Minibinder mutations against a DUF6457 domain-containing protein

The binder covered a mostly helical surface of its target, a DUF6457 domain-containing protein from Actinomycetes. The patch was largely hydrophobic, with aliphatic and aromatic side chains surrounding a glycine-bearing helix, and a few charged residues around the edges. All structures and outcomes here were predicted by computation, and none was measured in an experiment.

Target sequence: MSENDEILQDWARRLAERLGVPLEQVPVDDILGLAGVAAHQVIRPAAPLTTYLVGFAAGLSVAGGEGGDRPGPAMELYAEAARRLAHRVAAEREAGESTS

Starting binder: SEELKKLTLRELAEIFKEHAKQIPPDELADIPDIDLAFFFLGLTEALSEDHPVYKMYEEPAKKIFIMVIEDMEEYIEEKKKENS

Predicted starting complex, target first:
């Protein structure tokens, strides 16, 4: 439906193939989608910070043995948490603008 | 570059971070593949070099870092020319 979604998915596929990234073990689409949510809901520079922190959290989870030998499930968990926080920050900003 | 391909993932990560500090956050966010590079930076920094996941992604992460480092170097060099 969305042309932007199609462009993003095609880009992720081409990039993963060029870089040799195993798509099934790193959900590149979810990472790029998270970056877009952070950029839109928070501020554009928040995107790389967000992906860094989610990657770090996923790595800590896998290092502790909780994520098994794959970062994907932990990434999905932390990406969802990051998306919810980004939306909350945007809502708080709008509420503050209304009350101040 | 051929020099970057000889480096370890840890060495490339340090160069990546050093270059990122030289770029304003708004402009850093526009570097191609920067979001994926930062994801792998975080992922591999949380892991020891002996961990199976680190070893699994070591080569893909190196490829991403080399590509992004080269783009950042072009950006930094272009900004120097604009100021000269």
């Amino acid at each position: 439906m969305s042309e932007n979604d199609e462009i993003l998915q095609d880009w992720a596929r081409r990039l993963a193939e060029r870089l040799g990234v195993p798509l099934e073990q790193v959900p590149v689409d979810d990472i790029l989608g998270l970056a877009g949510v952070a950029a839109h809901q928070v501020i554009r520079p928040a995107a790389p910070l967000t992906t860094y922190l989610v990657g770090f959290a996923a790595g800590l989870s896998v290092a502790g043995g909780e994520g098994g030998d794959r970062p994907g499930p932990a990434m999905e968990l932390y990406a969802e948490a990051a998306r919810r926080l980004a939306h909350r920050v945007a809502a708080e900003r709008e509420a503050g603008e209304s009350t101040s | 570059s051929e020099e970057l391909k000889k480096l370890t993932l840890r060495e490339l990560a340090e160069i990546f971070k050093e270059h990122a500090k030289q770029i304003p956050p708004d402009e850093l966010a526009d570097i191609p593949d920067i979001d994926l590079a930062f994801f792998f930076l975080g992922l591999t920094e949380a892991l020891s070099e002996d961990h199976p996941v680190y070893k699994m992604y070591e080569e893909p992460a190196k490829k991403i870092f080399i590509m992004v480092i080269e783009d950042m170097e072009e950006y930094i060099e272009e900004k120097k020319k604009e100021n000269s």

The 84-residue starting binder, the first running best, laid its third helix along target Thr51, Tyr52, Gly55 and Phe56. Its second helix reached target Arg44 and Pro45, and its fourth ran past target Pro71, Gln25 and Leu19. Every mutation below was made in the binder.

1. The first mutant had phenylalanine in place of Leu36, isoleucine in place of both Leu43 and Leu47, and phenylalanine in place of His51. The leucines had touched target Leu15, Gly55 and Gly59, respectively, and the histidine had hydrogen-bonded to the backbone of target Val62. This binder was predicted to bind far less avidly than the running best. It could not be placed reliably, so no contacts were available to explain the loss.

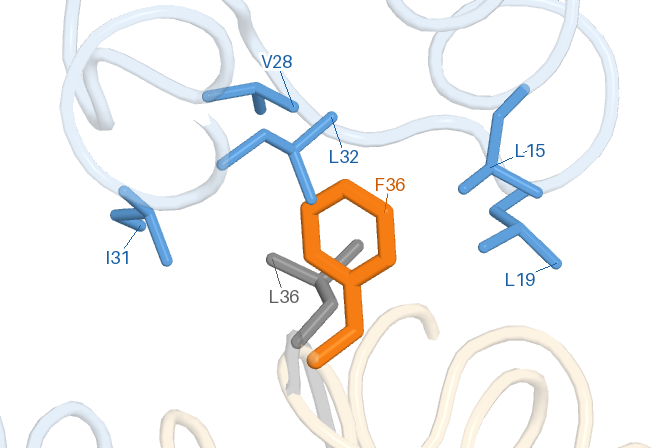
Phenylalanine in place of Leu36, overlaid on the earlier pose, with the old side chain gray, the new one orange, and target Leu15, Val28 and Ile31 blue. Dashes in these pictures mark polar contacts in a single prediction; the description keeps to bonds found in a majority of the models.

2. Tyrosine went in place of both Phe38, which had rested on target Pro48 and Tyr52, and Phe39, which had met target Ile31, Thr51, Gly55 and Met75. Predicted recognition of the target was much poorer. No dependable binding geometry emerged. The added hydroxyls may have been costly to bury in these surroundings.

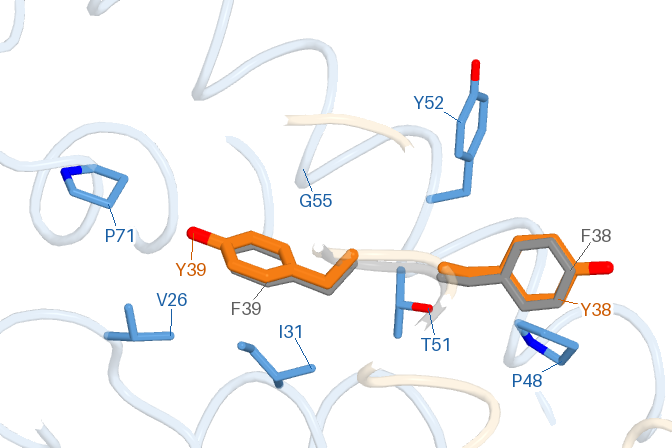
Tyrosines in place of Phe38 and Phe39, overlaid on the earlier pose near target Ile31, Pro48 and Tyr52.

3. Tyrosines in place of Phe38 and Phe39 were combined with asparagine in place of Asp35 and lysine in place of Met56. The aspartate had touched target Ala35 and Ala47 and made a backbone hydrogen bond to target Thr51, while the methionine had touched target Gln25. Set against the running best, the mutant was predicted to bind tighter, and all four mutations were carried forward. Contacts hardly changed, except that the lysine only grazed the target. Comparison with mutant 2 showed that the asparagine, the lysine or both made the difference. Removing a charge beside two alanines plausibly lowered the cost of shedding water.

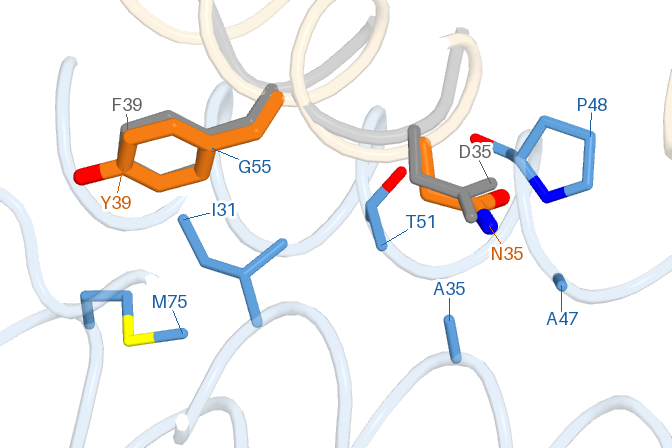
Tyrosine in place of Phe39 and asparagine in place of Asp35, with target Ile31, Ala35, Ala47 and Thr51.

4. This mutant put glutamate in place of Asp26, methionine in place of Tyr38, aspartate in place of His51 and glutamine in place of Pro60. The old residues had contacted target Arg44, Tyr52, Val62 and Val21, respectively. Its computed affinity trailed that of the running best by a wide margin. The modelled complex was too uncertain to single out a cause.

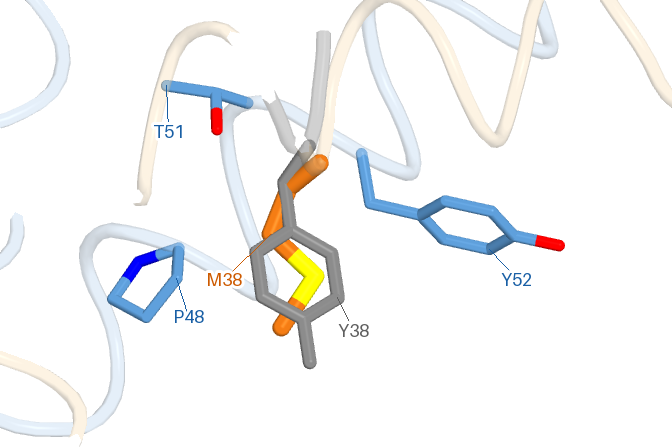
Methionine in place of Tyr38, overlaid on the earlier pose beside target Pro48, Thr51 and Tyr52.

5. Next came tyrosine in place of Asp26, aspartate in place of Asn35, methionine in place of Tyr38 and phenylalanine in place of Tyr39. Binder Asp26 had made a backbone hydrogen bond to target Arg44, and the others had covered the area around target Thr51. This binder was expected to bind about as avidly as the running best, which was retained. The new tyrosine kept the hydrogen bond and lay against target Ile43, Arg44 and Pro45, while the other three kept their partners. Methionine thus seemed acceptable at binder position 38, although gains and losses could have cancelled.

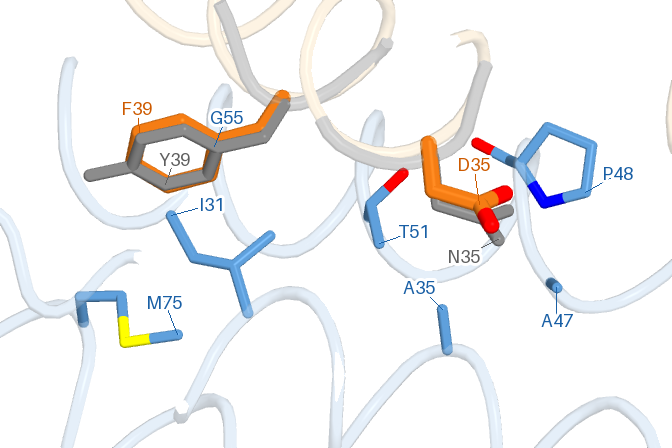
Phenylalanine in place of Tyr39 and aspartate in place of Asn35, with target Ile31, Ala47 and Thr51.

6. Glutamate went in place of Asp33, which had grazed target Trp11 and Leu15, and isoleucine in place of Leu36, which had touched target Leu15 and Ile31. Predicted recognition was better, and this became the running best. The glutamate found no stable partner, whereas the isoleucine kept both contacts and added target Val28 and Leu32. Its branched shape probably suited this aliphatic patch, though neither mutation was tested alone.

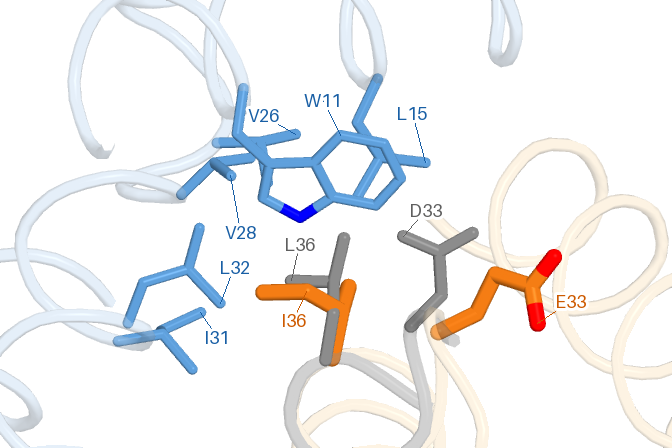
Isoleucine in place of Leu36 and glutamate in place of Asp33, with target Trp11, Leu15, Val28 and Leu32.

7. Valine went in place of Ile64, which had only brushed target Leu15 and Leu19, and isoleucine in place of Met67, which had leaned on target Arg18. Versus the running best, the mutant was modelled as the tighter binder, and both mutations were kept. Both new side chains met target Leu19, and binder Glu33 gained a salt bridge to target Arg18, although binder Ile36 and Tyr39 gave up some packing. Compact side chains may have let the fourth helix settle closer.

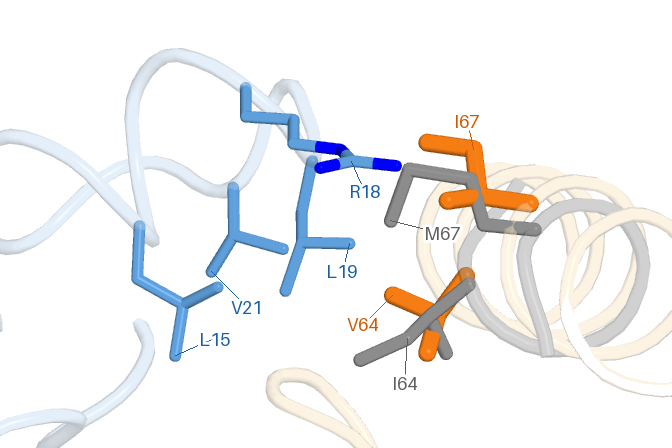
Isoleucine in place of Met67 and valine in place of Ile64, with target Leu15, Arg18 and Leu19.

8. This mutant had phenylalanine in place of Tyr39, which had touched target Ile31, Gly55 and Met75, and glutamate in place of Ile67, which had covered target Arg18 and Leu19. Its predicted affinity fell far short of the running best's. The phenylalanine kept the ring's partners, but the glutamate scarcely reached target Leu19. Since mutant 5 had tolerated that phenylalanine, trading hydrophobic packing for a charge was the likelier cause.

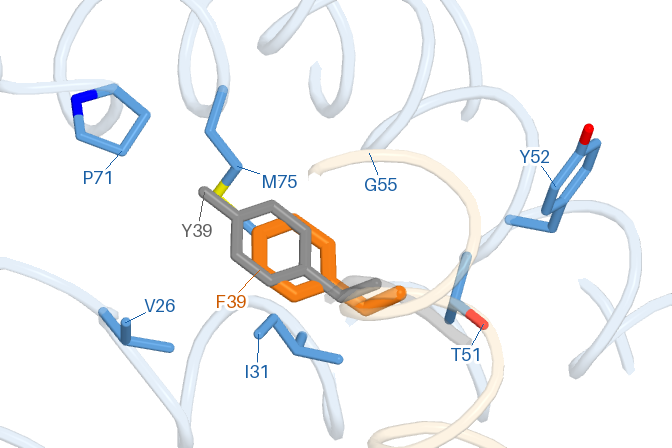
Phenylalanine in place of Tyr39, with target Ile31, Thr51, Gly55 and Met75.

9. Glycine went in place of Ala29, which had skimmed target Arg44, Pro45 and Pro48, and glutamate in place of Asp71, which had formed a salt bridge with target Arg18. This binder was predicted to bind less avidly than the running best. Neither new residue held a lasting contact. The longer acid may have been poorly positioned for the bridge, and glycine may have loosened the second helix.

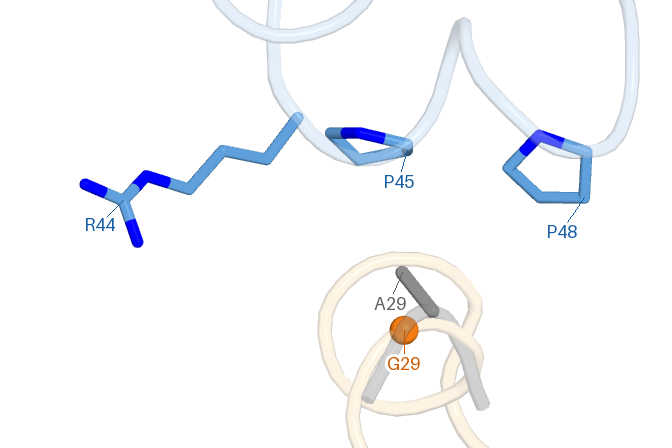
Glycine in place of Ala29, with target Arg44, Pro45 and Pro48.

10. The mutations here were aspartate in place of Ala29, isoleucine in place of both Asn35 and Leu43, and asparagine in place of Val53. The first two sites had lain by target Arg44 and Thr51, respectively, and the last two had both touched target Pro71. Modelled recognition was far poorer. The aspartate gained a salt bridge to target Arg44 and binder Ile35 packed more widely, but binder positions 43 and 53 both lost target Pro71, and binder Tyr57 lost its hydrogen bond. Those losses apparently outweighed the gains.

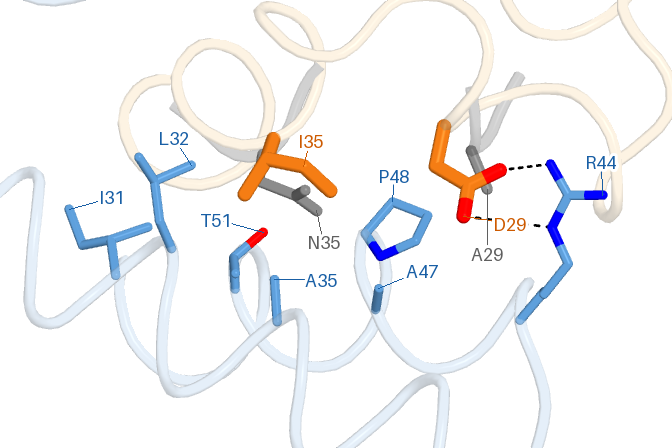
Isoleucine in place of Asn35 and aspartate in place of Ala29, with target Leu32, Arg44 and Thr51.

11. Four starting residues returned: aspartate in place of Asn35, leucine in place of Ile36, isoleucine in place of Val64 and methionine in place of Ile67. The asparagine had touched target Ala35, Ala47 and Thr51, and the other three had shared target Leu19. Against the running best, the mutant was predicted to bind much more weakly. The aspartate packed only against target Ala35, the leucine missed target Val28, and binder Glu33 lost its salt bridge. As in mutant 2, binder Asp35 was paired with Tyr39, possibly an unfavorable combination.

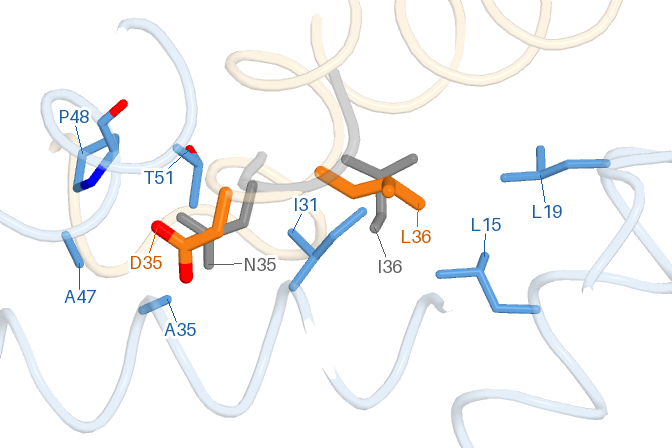
Aspartate in place of Asn35 and leucine in place of Ile36, with target Leu15, Ile31, Ala35 and Thr51.

12. Methionine went in place of Pro32, which had touched target Trp11, and glutamate in place of Tyr57, which had lain on target Gln25, Val26 and Pro71 and hydrogen-bonded to the glutamine's backbone. Computed affinity trailed far behind that of the running best. The methionine still met the tryptophan, but the glutamate merely grazed target Val26. Losing the ring and its hydrogen bond probably did most of the damage.

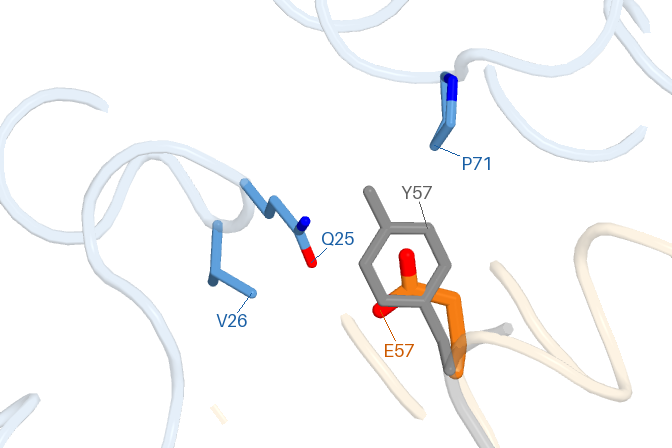
Glutamate in place of Tyr57, with target Gln25, Val26 and Pro71.

13. This mutant carried serine in place of Asp26, isoleucine in place of Ala29, lysine in place of Pro32 and tryptophan in place of Glu45. The first two sites had faced target Arg44, the proline had touched target Trp11, and the glutamate had hydrogen-bonded to target Tyr52. The binder was expected to bind less avidly than the running best. The isoleucine settled against target Arg44, Pro45 and Pro48, but the lysine found no partner and the hydrogen bonds to target Arg44 and Tyr52 disappeared. The extra packing seemingly could not compensate.

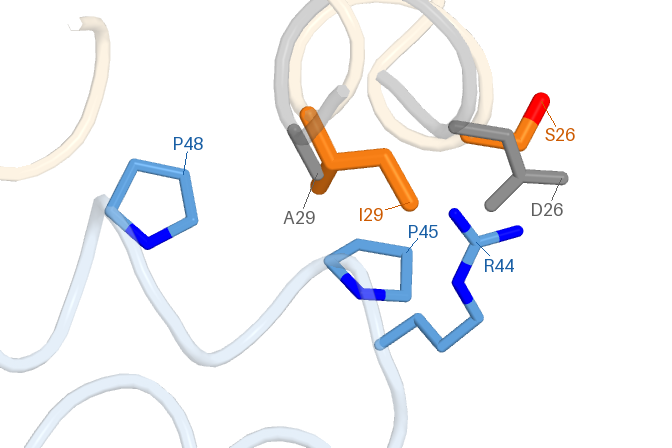
Isoleucine in place of Ala29 and serine in place of Asp26, with target Arg44, Pro45 and Pro48.

14. Leucine in place of Glu33 came with aspartate in place of Asn35, isoleucine in place of Val64 and methionine in place of Ile67. The glutamate had paired with target Arg18, the asparagine had met target Thr51, and the other two had touched target Leu19. Predicted recognition was much poorer. No trustworthy arrangement was found, but three mutations were shared with mutant 11, suggesting a common cause.

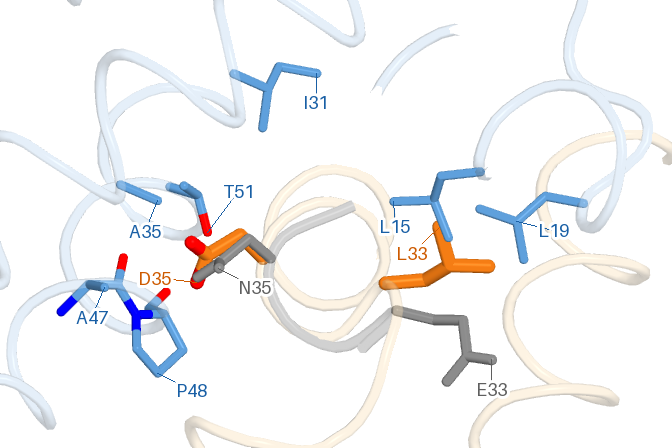
Aspartate in place of Asn35 and leucine in place of Glu33, overlaid on the earlier pose near target Leu19, Ala35 and Thr51.

15. Tyrosine went in place of Gly42, which had lightly touched target Tyr52, Gly55 and Phe56, and isoleucine in place of Val53, which had met target Val62, Asp69 and Pro71. Compared with the running best, the mutant was modelled as a far weaker binder. Its placement was unresolved. A large ring where two helices approached closely could have forced them apart, though the isoleucine may also have contributed.

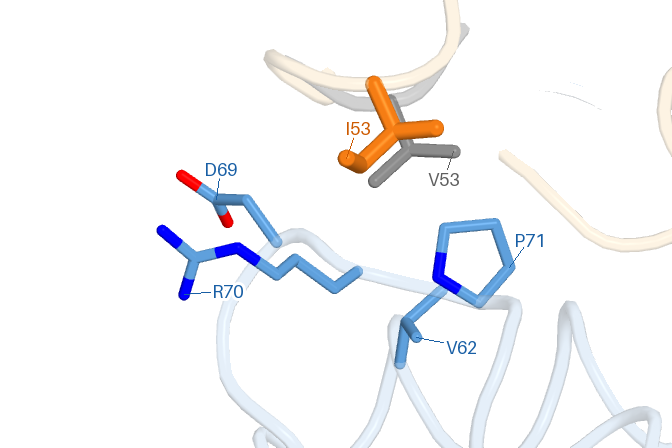
Isoleucine in place of Val53, overlaid on the earlier pose beside target Val62, Asp69 and Pro71.

16. Asparagine went in place of Tyr39, which had contacted target Ile31, Gly55 and Met75, and methionine in place of Ile67, which had contacted target Arg18 and Leu19. Predicted affinity lay far below that of the running best. There was no reliable complex to inspect, but a small polar amide would probably fill the ring's hydrophobic site poorly.

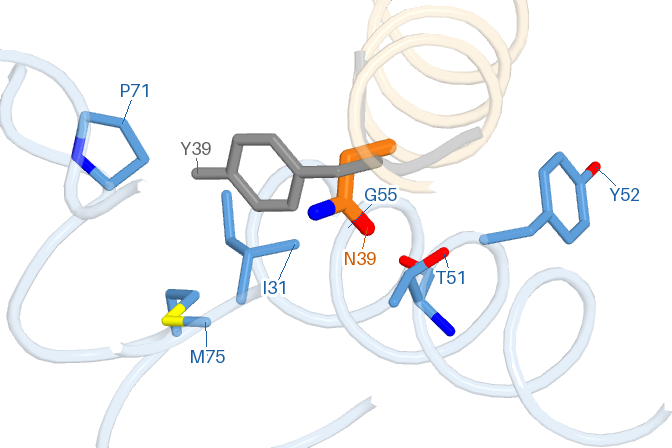
Asparagine in place of Tyr39, overlaid on the earlier pose near target Ile31, Gly55 and Met75.

17. Alanine went in place of both Leu43, which had touched target Gly55 and Pro71, and Tyr57, which had engaged target Gln25, Val26 and Pro71. This binder was predicted to bind far less avidly than the running best. Binder Ala43 kept the backbone hydrogen bond with target Gly55 but no longer reached the proline, and binder Ala57 made no persistent contact. The backbone interaction was apparently insufficient without the larger side chains.

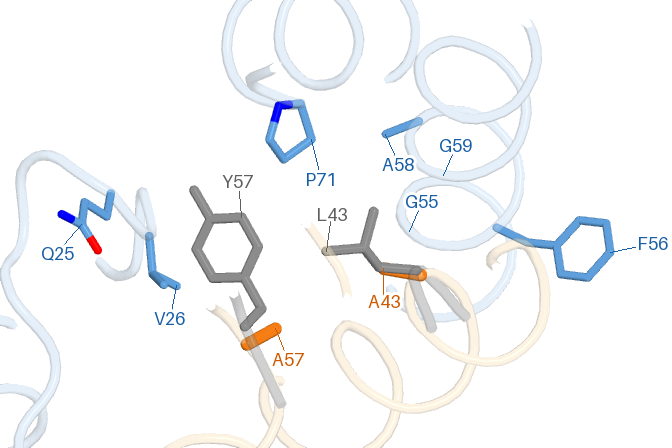
Alanines in place of Leu43 and Tyr57, with target Gln25, Val26, Gly55 and Pro71.

The best design overall was mutant 7, which included the mutations of mutants 3 and 6. It was predicted to bind far better than the starting binder, and its interface was modelled with confidence.

Final binder: SEELKKLTLRELAEIFKEHAKQIPPDELADIPEINIAYYFLGLTEALSEDHPVYKKYEEPAKKVFIIVIEDMEEYIEEKKKENS

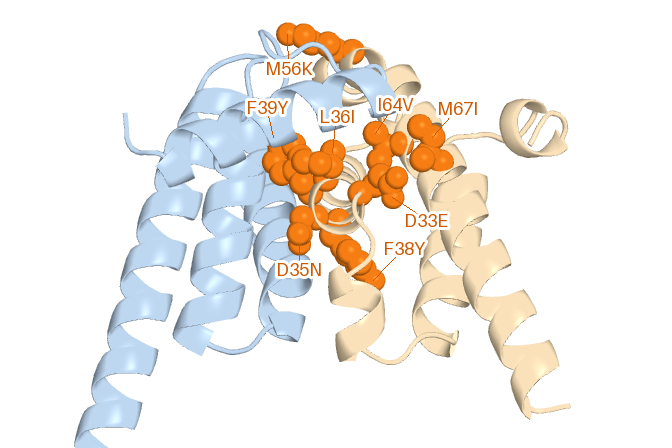
The final complex, with the target pale blue, the binder pale orange and the side chains that differ from the start as orange spheres.

The predictions favored a hydrophobic center on the binder's third helix: an aromatic ring at position 39, isoleucine at 36 against target Val28 and Ile31, and neutral asparagine at 35, with tyrosine or perhaps methionine at 38. They also favored binder Leu43, Val53 and Tyr57 around target Pro71, and compact, branched residues at binder positions 64 and 67 over target Leu19. At the rim, the preferred design paired its Glu33 and Asp71 with target Arg18, its Asp30 with target Arg44, and its Glu45 with target Tyr52.

Because mutations always came in groups, the warnings for individual binder positions remained inferences. The predictions argued against aspartate at 35 alongside tyrosine at 39, a small polar residue at 39, bulk at 42, an acid at 67, and side chains at 43, 53 or 57 that left target Pro71 uncovered.